Interviewer: The target is an ACT domain-containing protein from unclassified Candidatus Melainabacteria, possibly just one domain of it: MNESKNYFAVFVLGTDSPGIVADISKALFELGANINDSSHTIIGNQFAMLLLISTEPVYNTETIQNAFQIVTQKRGLTVYTHQLRHEDVYRKSSEPGQLCVIHLYGADKPGIVYQVTSLLAKNSVNITDLSTRRFGSESKPIYIMYLEAEVPNNIDTRKLGSDLNKLALSLNVEIKYELEEVASL

The starting design is a 69-residue minibinder: QTLLEELLKKLKELKEELESKGPENIEEMKDKFFEIIIELFKGPDFDELFEDPEFSEEFVEVFELLKNQ

Modelled complex:
């Protein structure tokens, strides 16, 4: 493998406004950086973006931060940059497990995410996606959750399902879960 | 027909079913509600759906009907 590039993770945070992504990408384009991968989300009025970028070897984190200086001052953004070791750039190959998909709904209360994710962590279940929303009236707030995770092949999935059912009862929420083989396509 | 119109129709149908007869199959009705929730998370405009007052009201009403079973 030719390791002639430096790789960086870049985090961008701030209040959402039109043209943020264009300004971020312009800064990287003018630097000569390649955007290898990116994802962004808007929660409330807050923008968050994660980028994986690559550059020529001469560049360091200071160079990357300086390239963002104009856009961060213009838009009031916060930017964090971390150089990556090549072994940390992409996910290493791992044994396929079972895909676990969990949907939850119930009256909003403290600790739902904590207790669900703690149960999964105790079983070495790796969460790969988590989305939650709180809505409804202030007097009747409702919580919904979507969760994807990888279940190791050595886990007793029947017990995991039983523990999820017990947790649903104790939290007074409804949980629907499905365990599937990881897609081979 | 938009995703909002489609999901609102499903909510209203589920609400009518819950109101008009005792739920002999409460688990089936919970599954229908889960189907609506699943479709919400697939849509790119999730937050806009819940900003609609009629959708939010119908969603809460179905939740309360299911909870009281």
């Amino acid at each position: 493998m030719n390791e002639s590039k430096n790789y960086f993770a870049v985090f961008v945070l701030g209040t959402d406004s039109p043209g943020i992504v264009a300004d971020i990408s312009k800064a990287l384009f003018e630097l000569g950086a390649n955007i290898n991968d990116s994802s962004h989300t808007i929660i409330g009025n807050q923008f968050a973006m994660l980028l994986l970028i690559s550059t020529e070897p001469v560049y360091n984190t200071e160079t990357i931060q300086n390239a963002f200086q104009i856009v961060t001052q213009k838009r009031g953004l916060t930017v964090y940059t971390h150089q990556l070791r090549h072994e940390d750039v992409y996910r290493k190959s791992s044994e396929p497990g079972q895909l676990c998909v969990i949907h939850l709904y119930g009256a909003d209360k403290p600790g739902i995410v904590y207790q669900v994710t703690s149960l999964l962590a105790k079983n070495s279940v790796n969460i790969t996606d988590l989305s939650t929303r709180r809505f409804g009236s202030e007097s009747k707030p409702i919580y919904i959750m979507y969760l994807e995770a990888e279940v190791p092949n050595n886990i007793d999935t029947r017990k995991l399902g039983s523990d999820l059912n017990k947790l649903a009862l104790s939290l007074n929420v409804e949980i629907k879960y499905e365990l599937e083989e990881v897609a081979s396509l | 027909q938009t995703l909002l119109e489609e999901l609102l129709k499903k909510l209203k149908e589920l609400k009518e079913e819950l109101e008009s007869k005792g739920p002999e199959n409460i688990e089936e009705m919970k599954d229908k509600f889960f189907e609506i929730i699943i479709e919400l998370f697939k849509g790119p405009d999730f937050d806009e759906l819940f900003e609609d007052p009629e959708f939010s009201e119908e969603f809460v009403e179905v939740f309360e009907l299911l909870k009281n079973q």

Where do they meet?

Designer: Mainly on the target's strands, around H103, Y105, R133, F135, I142 to Y146 and E174 to K176. Binder helices 2, 3 and 4 cover them with phenylalanines and isoleucines, while K30 pairs with E174 and D47 with R133. Residues numbered above 100 always belong to the target. Every structure and binding effect here is a computational prediction, not a measurement.

Interviewer: Each candidate is compared with the parent, the best design so far. Predict how D31L+F34V+F59A+F63Y affects complex formation.

Designer: It is predicted to be disfavoured, and no reliable pose emerges. Shrinking F34, which lies across H103, Y105 and E174 to K176, and F59, which covers F135, I142 and I144, probably removes much buried surface.

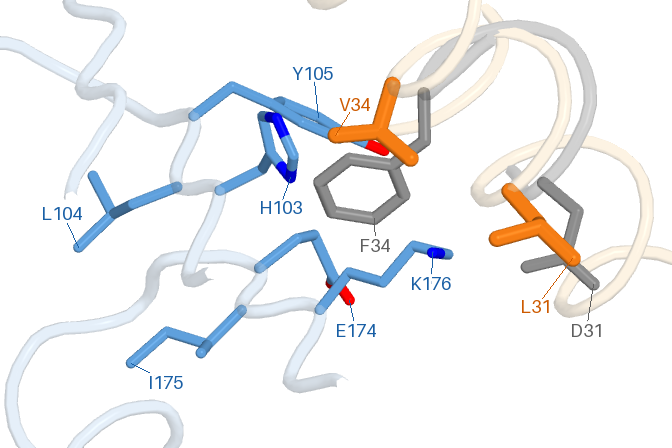
F34V and D31L near target H103, Y105 and K176, with old side chains gray, new ones orange and target residues blue. Here and below, any dashes link polar atoms that lie close in one sampled model; a bond that most other predictions lack is treated as absent in the text.

Interviewer: Does F33Y+F46R+F50L+F59L improve or worsen predicted binding?

Designer: It worsens it, leaving the placement uncertain. These phenylalanines touch Y105, R133 and the F135 patch. An arginine at 46 might repel R133, but no replacement can be singled out.

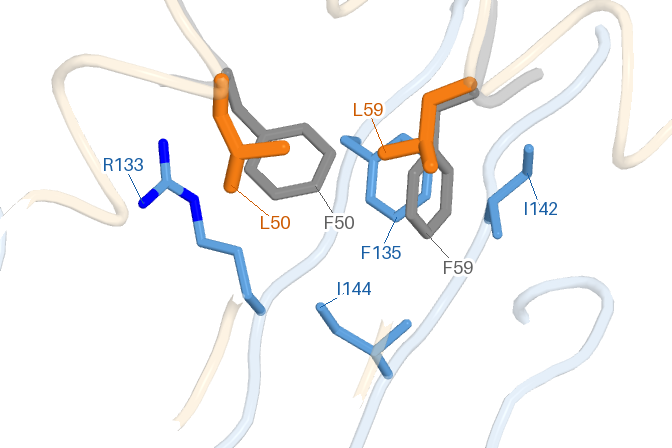
F50L and F59L beside target R133, F135, I142 and I144.

Interviewer: Would F50Q be expected to bind less well than the parent?

Designer: No, better. In helix 3, glutamine keeps the phenylalanine's contact with F135 and adds a hydrogen bond to the R134 backbone. L40 and F46 also reach F135, and F41 reaches R133. This spot seems to suit a side chain that both packs and bonds. F50Q is carried forward.

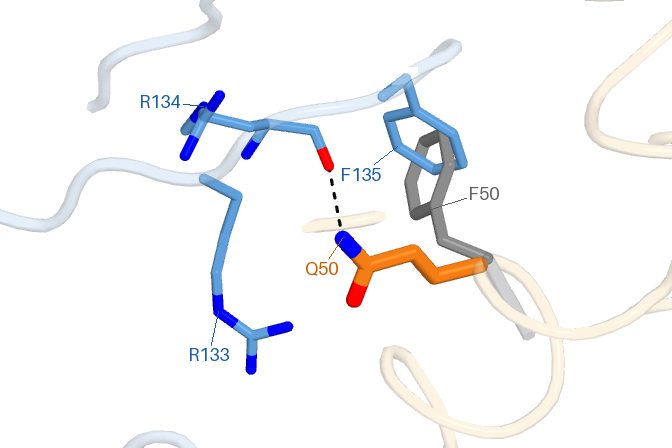
F50Q with target R133, R134 and F135.

Interviewer: Would F41L be preferred over this new parent?

Designer: No, the parent is predicted to bind better. From helix 2, F41 spans S131, R133 and I144 to Y146. Leucine keeps only R133 and I144, and F46 loses I144 too. In this setting, the smaller side chain apparently leaves the site underfilled.

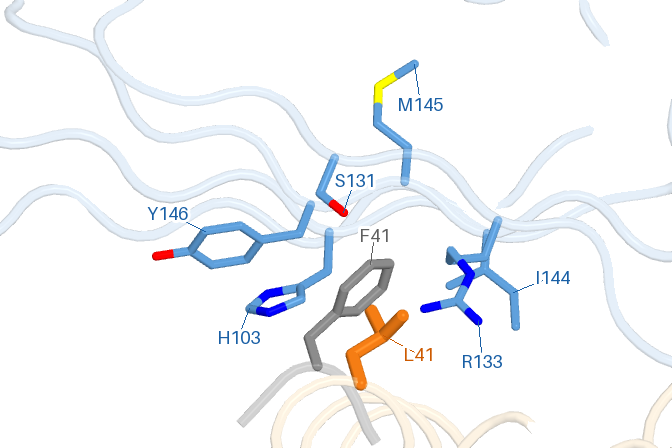
F41L against target S131, R133, I144, M145 and Y146.

Interviewer: Is K30N+F46M+L49E+F63L an improvement or a regression?

Designer: A large predicted regression, with no dependable binding arrangement. Asparagine cannot make K30's salt bridge to E174, and two aromatic rings go, including F63 over Y105 to A107. The losses may compound.

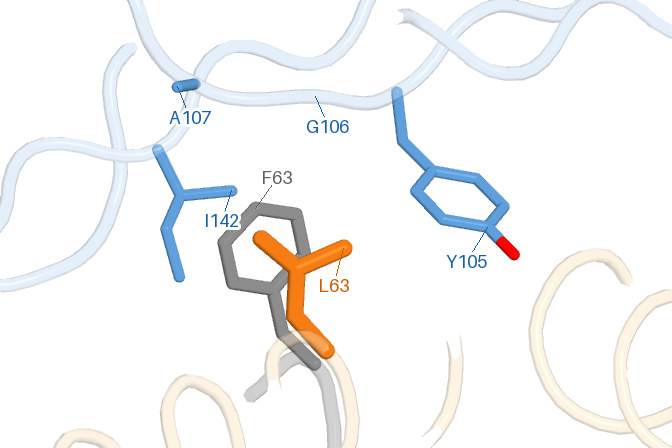
F63L near target Y105, G106, A107 and I142.

Interviewer: What does L40K+F46Q+L49I+F59Y do to complex formation?

Designer: It is predicted to be strongly disfavoured, and the binder finds no convincing position. All these residues neighbour F135, so adding charge and polarity may spoil a hydrophobic cluster.

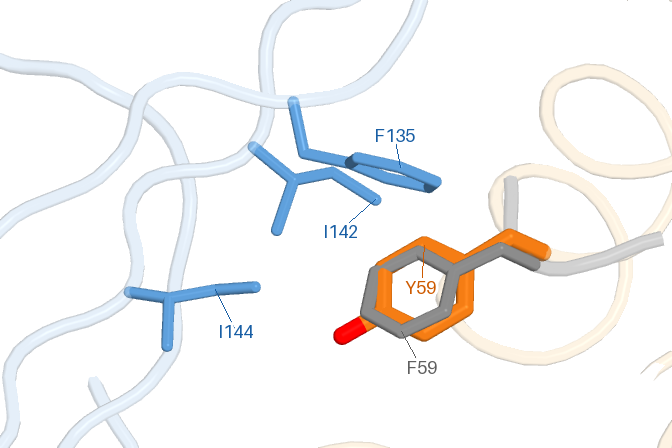
F59Y beside target F135, I142 and I144.

Interviewer: Does F59L alone help or hurt?

Designer: It hurts predicted binding. Leucine in helix 4 still touches F135 and I142, while F33 gains I142 and F41 loses R133. That exchange hardly explains the result; perhaps the larger, flat ring fits more closely.

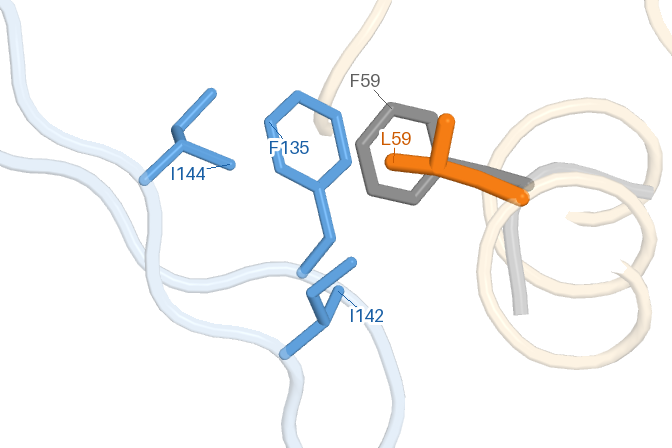
F59L with target F135, I142 and I144.

Interviewer: Would D31E+F33L+F46E+Q50E bind less well?

Designer: Yes, less well in the prediction. E31 gains a salt bridge to K176, and E50 gains one to R133 but lacks the R134 backbone bond. L33 still meets Y105. E46, however, gives up R133, F135 and I144, and new charge pairs may not repay that lost packing.

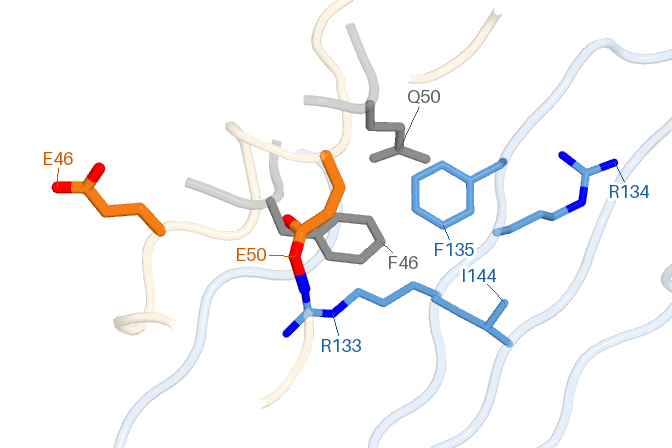
Q50E and F46E near target R133, R134, F135 and I144.

Interviewer: Would I38T+L40M+F41L+F63Y be preferred for engaging the target?

Designer: Yes, it is predicted to bind better and becomes the parent. Where isoleucine only rested against H103, T38 hydrogen-bonds to it and touches Y146. Y63 keeps its ring on Y105, G106 and I142 and bonds to the A107 backbone. M40 stays on F135, and L41 now reaches M145 and Y146 as well as R133 and I144.

Elsewhere, D31 pairs with K176, E64 pairs with K140 and K42 meets Y146, though V60 leaves I142. The new hydroxyls plausibly help, but the credit is shared. Since F41L hurts on its own, its effect may depend on its neighbours.

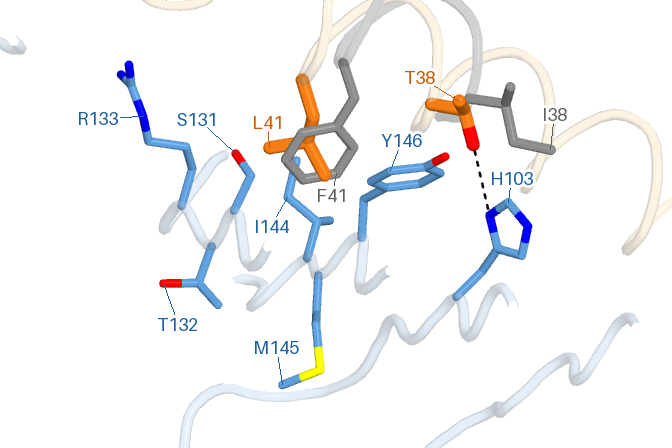
F41L and I38T facing target H103, R133, I144, M145 and Y146.

Interviewer: Is Q50E+F55R+F59A+E64L a gain or a regression?

Designer: A severe predicted regression, without a trustworthy pose. F55 and F59 both lean on F135, and arginine and alanine are unlikely substitutes. Leucine also cannot keep E64's salt bridge to K140.

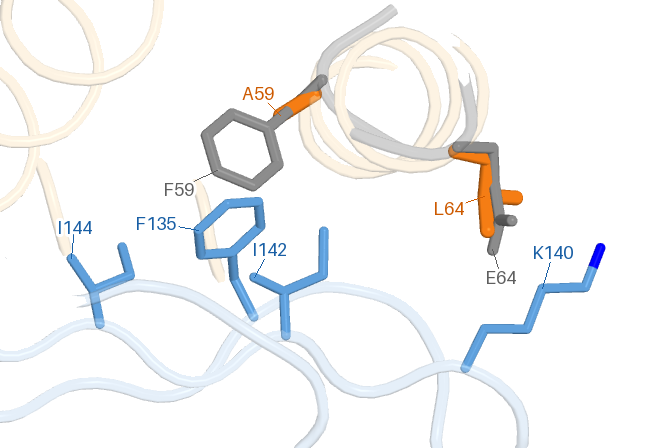
F59A and E64L near target F135, K140, I142 and I144.

Interviewer: Predict the effect of E6I on complex formation.

Designer: It is predicted to be essentially unaffected. This helix 1 position has no lasting target contact with either side chain. The parent keeps E6.

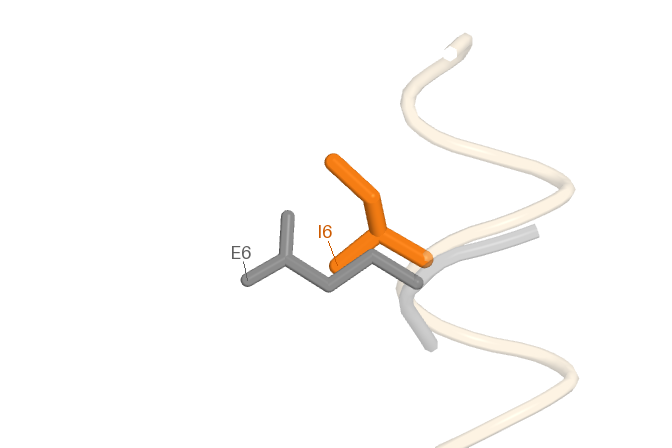
E6I, with no target residue close enough to draw.

Interviewer: Does F33M+F34T+D47E+Y63L improve or worsen binding?

Designer: It worsens predicted binding greatly. M33 holds Y105, but T34 retains only H103 from F34's broad footprint. E47 loses the R133 salt bridge, and L63 cannot bond to A107. Packing on I144 to Y146 shifts too, and binder E27 approaches the like-charged E174 while pairing with K176. Several anchors seem to weaken together.

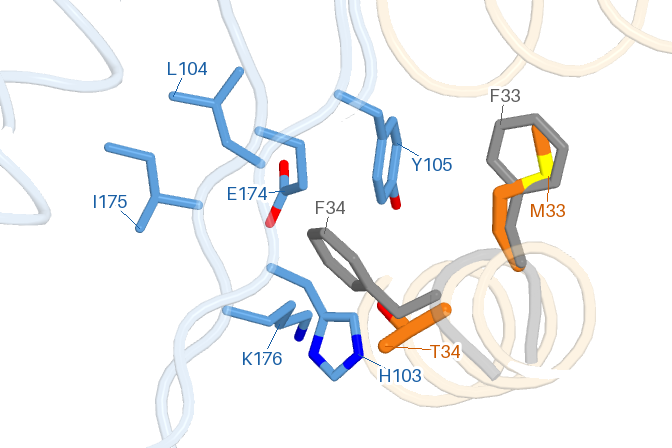
F34T and F33M over target H103 to Y105 and E174 to K176.

Interviewer: Would D31T+F46Y+L49M+F55L bind less well than the parent?

Designer: Yes, that is the prediction. L55 keeps F135 and M49 stays peripheral, but Y46 retains only R133, losing F135 and I144. The D31–K176 and D47–R133 salt bridges disappear. A new hydrogen bond from the M40 backbone to R133 apparently does not compensate.

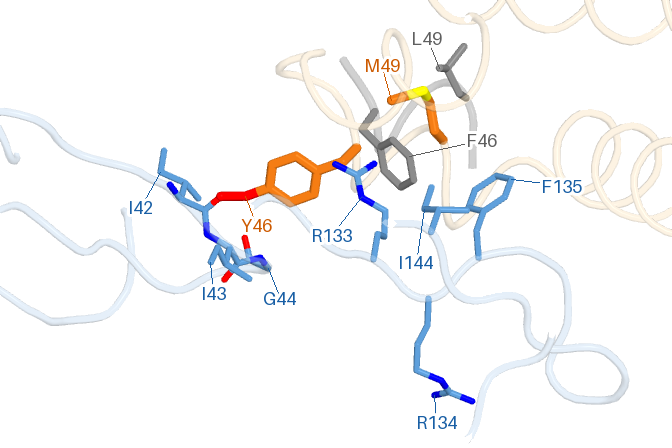
F46Y and L49M near target R133, R134, F135 and I144.

Interviewer: Would K30L+D31G+I37T+L41R be preferred?

Designer: No, the parent is predicted to bind far better, and the candidate has no settled placement. It removes the charges paired with E174 and K176, makes I37 polar against Y105 and I144, and puts a positive charge near R133. Any of these could contribute.

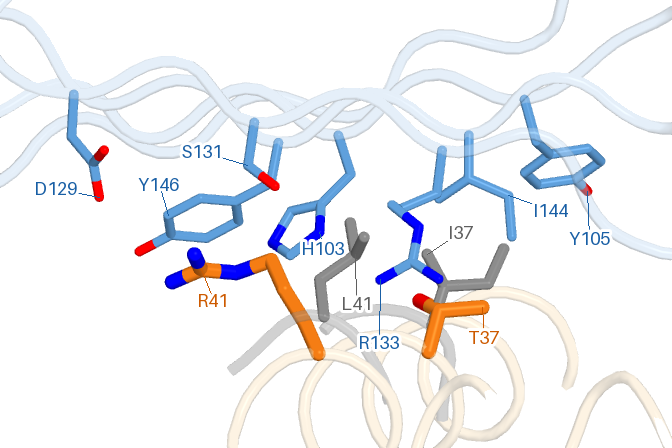
L41R and I37T beside target Y105, R133, I144 and Y146.

Interviewer: Is L41I an improvement or a regression?

Designer: Neither; it is predicted to perform on par. Isoleucine loses R133 but keeps I144 to Y146, suggesting either branching pattern fits. The parent stays.

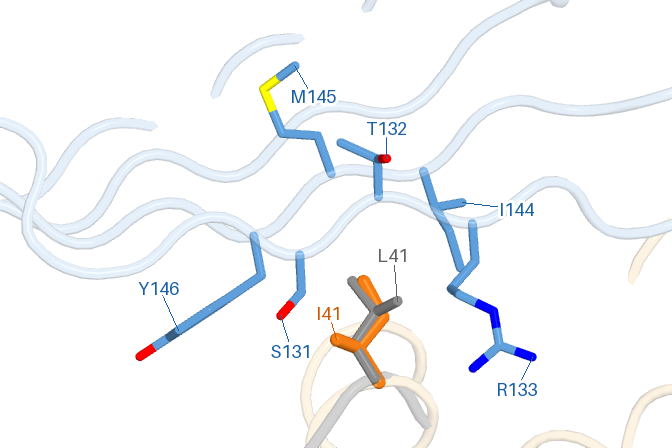
L41I against target R133, I144, M145 and Y146.

Interviewer: How does L41M+L49A+E64K+K67V affect complex formation?

Designer: It is predicted to be disfavoured. M41 extends to S131 and T132, but K64 loses the K140 salt bridge, and I144 trades F46 for F59. A49 only grazes F135, and position 67 remains out of contact. The charge reversal is a plausible cause, though it is not isolated.

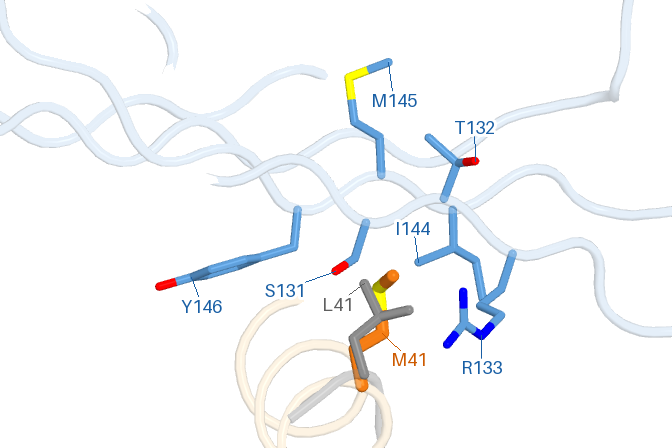
L41M with target S131 to R133 and I144 to Y146.

Interviewer: Does P23G improve or worsen predicted binding?

Designer: Neither; it looks neutral. This loop residue stays clear of the target, and a new contact between V60 and G136 brings no evident benefit. P23 remains.

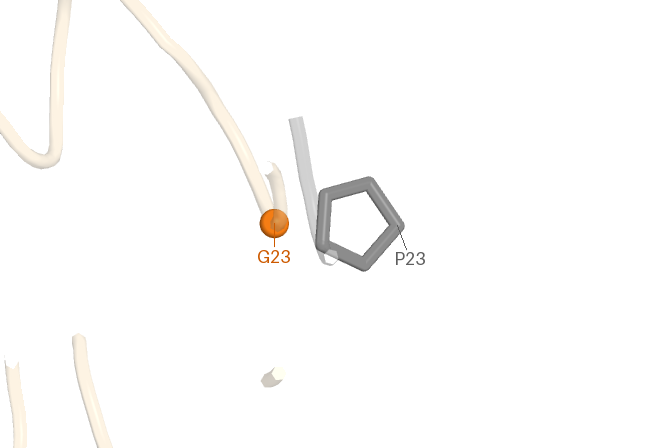
P23G, with no target residue near enough to show.

Interviewer: Would L41I+D45R+L49M+V60E bind less well?

Designer: No, it is predicted to bind better, and it is carried forward. I41 adds S131 and T132 to leucine's contacts, and Q50's hydrogen bond moves from the R134 backbone to that of G136. Loop residue R45 makes no stable contact, while M49 and E60 only brush the target. L41I alone is neutral, so the gain seems to need the other replacements, and the contacts do not say which.

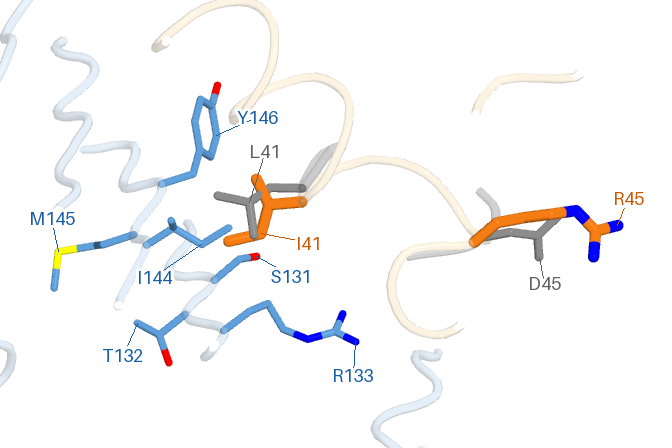
L41I and D45R, with target S131 to R133 and I144 to Y146.

Interviewer: Which design comes out best overall?

Designer: That one. It carries I38T+L40M+F41I+D45R+L49M+F50Q+V60E+F63Y, has a confidently modelled interface and is predicted to bind far better than the start: QTLLEELLKKLKELKEELESKGPENIEEMKDKFFEIITEMIKGPRFDEMQEDPEFSEEFEEVYELLKNQ

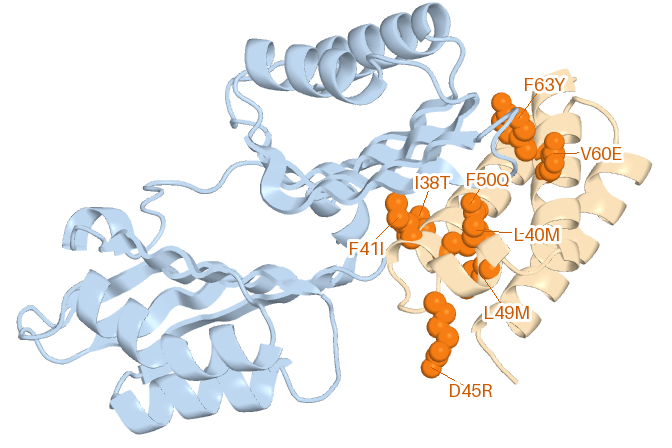
The final complex, with the target pale blue, the binder pale orange and side chains that differ from the start as orange spheres.

Interviewer: What does this target want from a binder?

Designer: The predictions favour a hydrophobic centre with well-placed polar partners. F33, F34 and I37 cover the region around Y105, while M40, F46, F55 and F59 gather on F135. Position 41 needs a hydrophobic side chain reaching I144 to Y146; leucine or isoleucine serves in the right surroundings.

They also favour side chains that pack and hydrogen-bond at once: T38 at H103, Q50 beside F135 and Y63 at the A107 backbone. Around these, K30, D31 and D47 complement E174, K176 and R133.

The predictions argue against shrinking F34 or F59, replacing F46, putting charge into the hydrophobic centre and breaking salt bridges. Most of that evidence comes from combined replacements, so it is firmer for the pattern than for any single residue.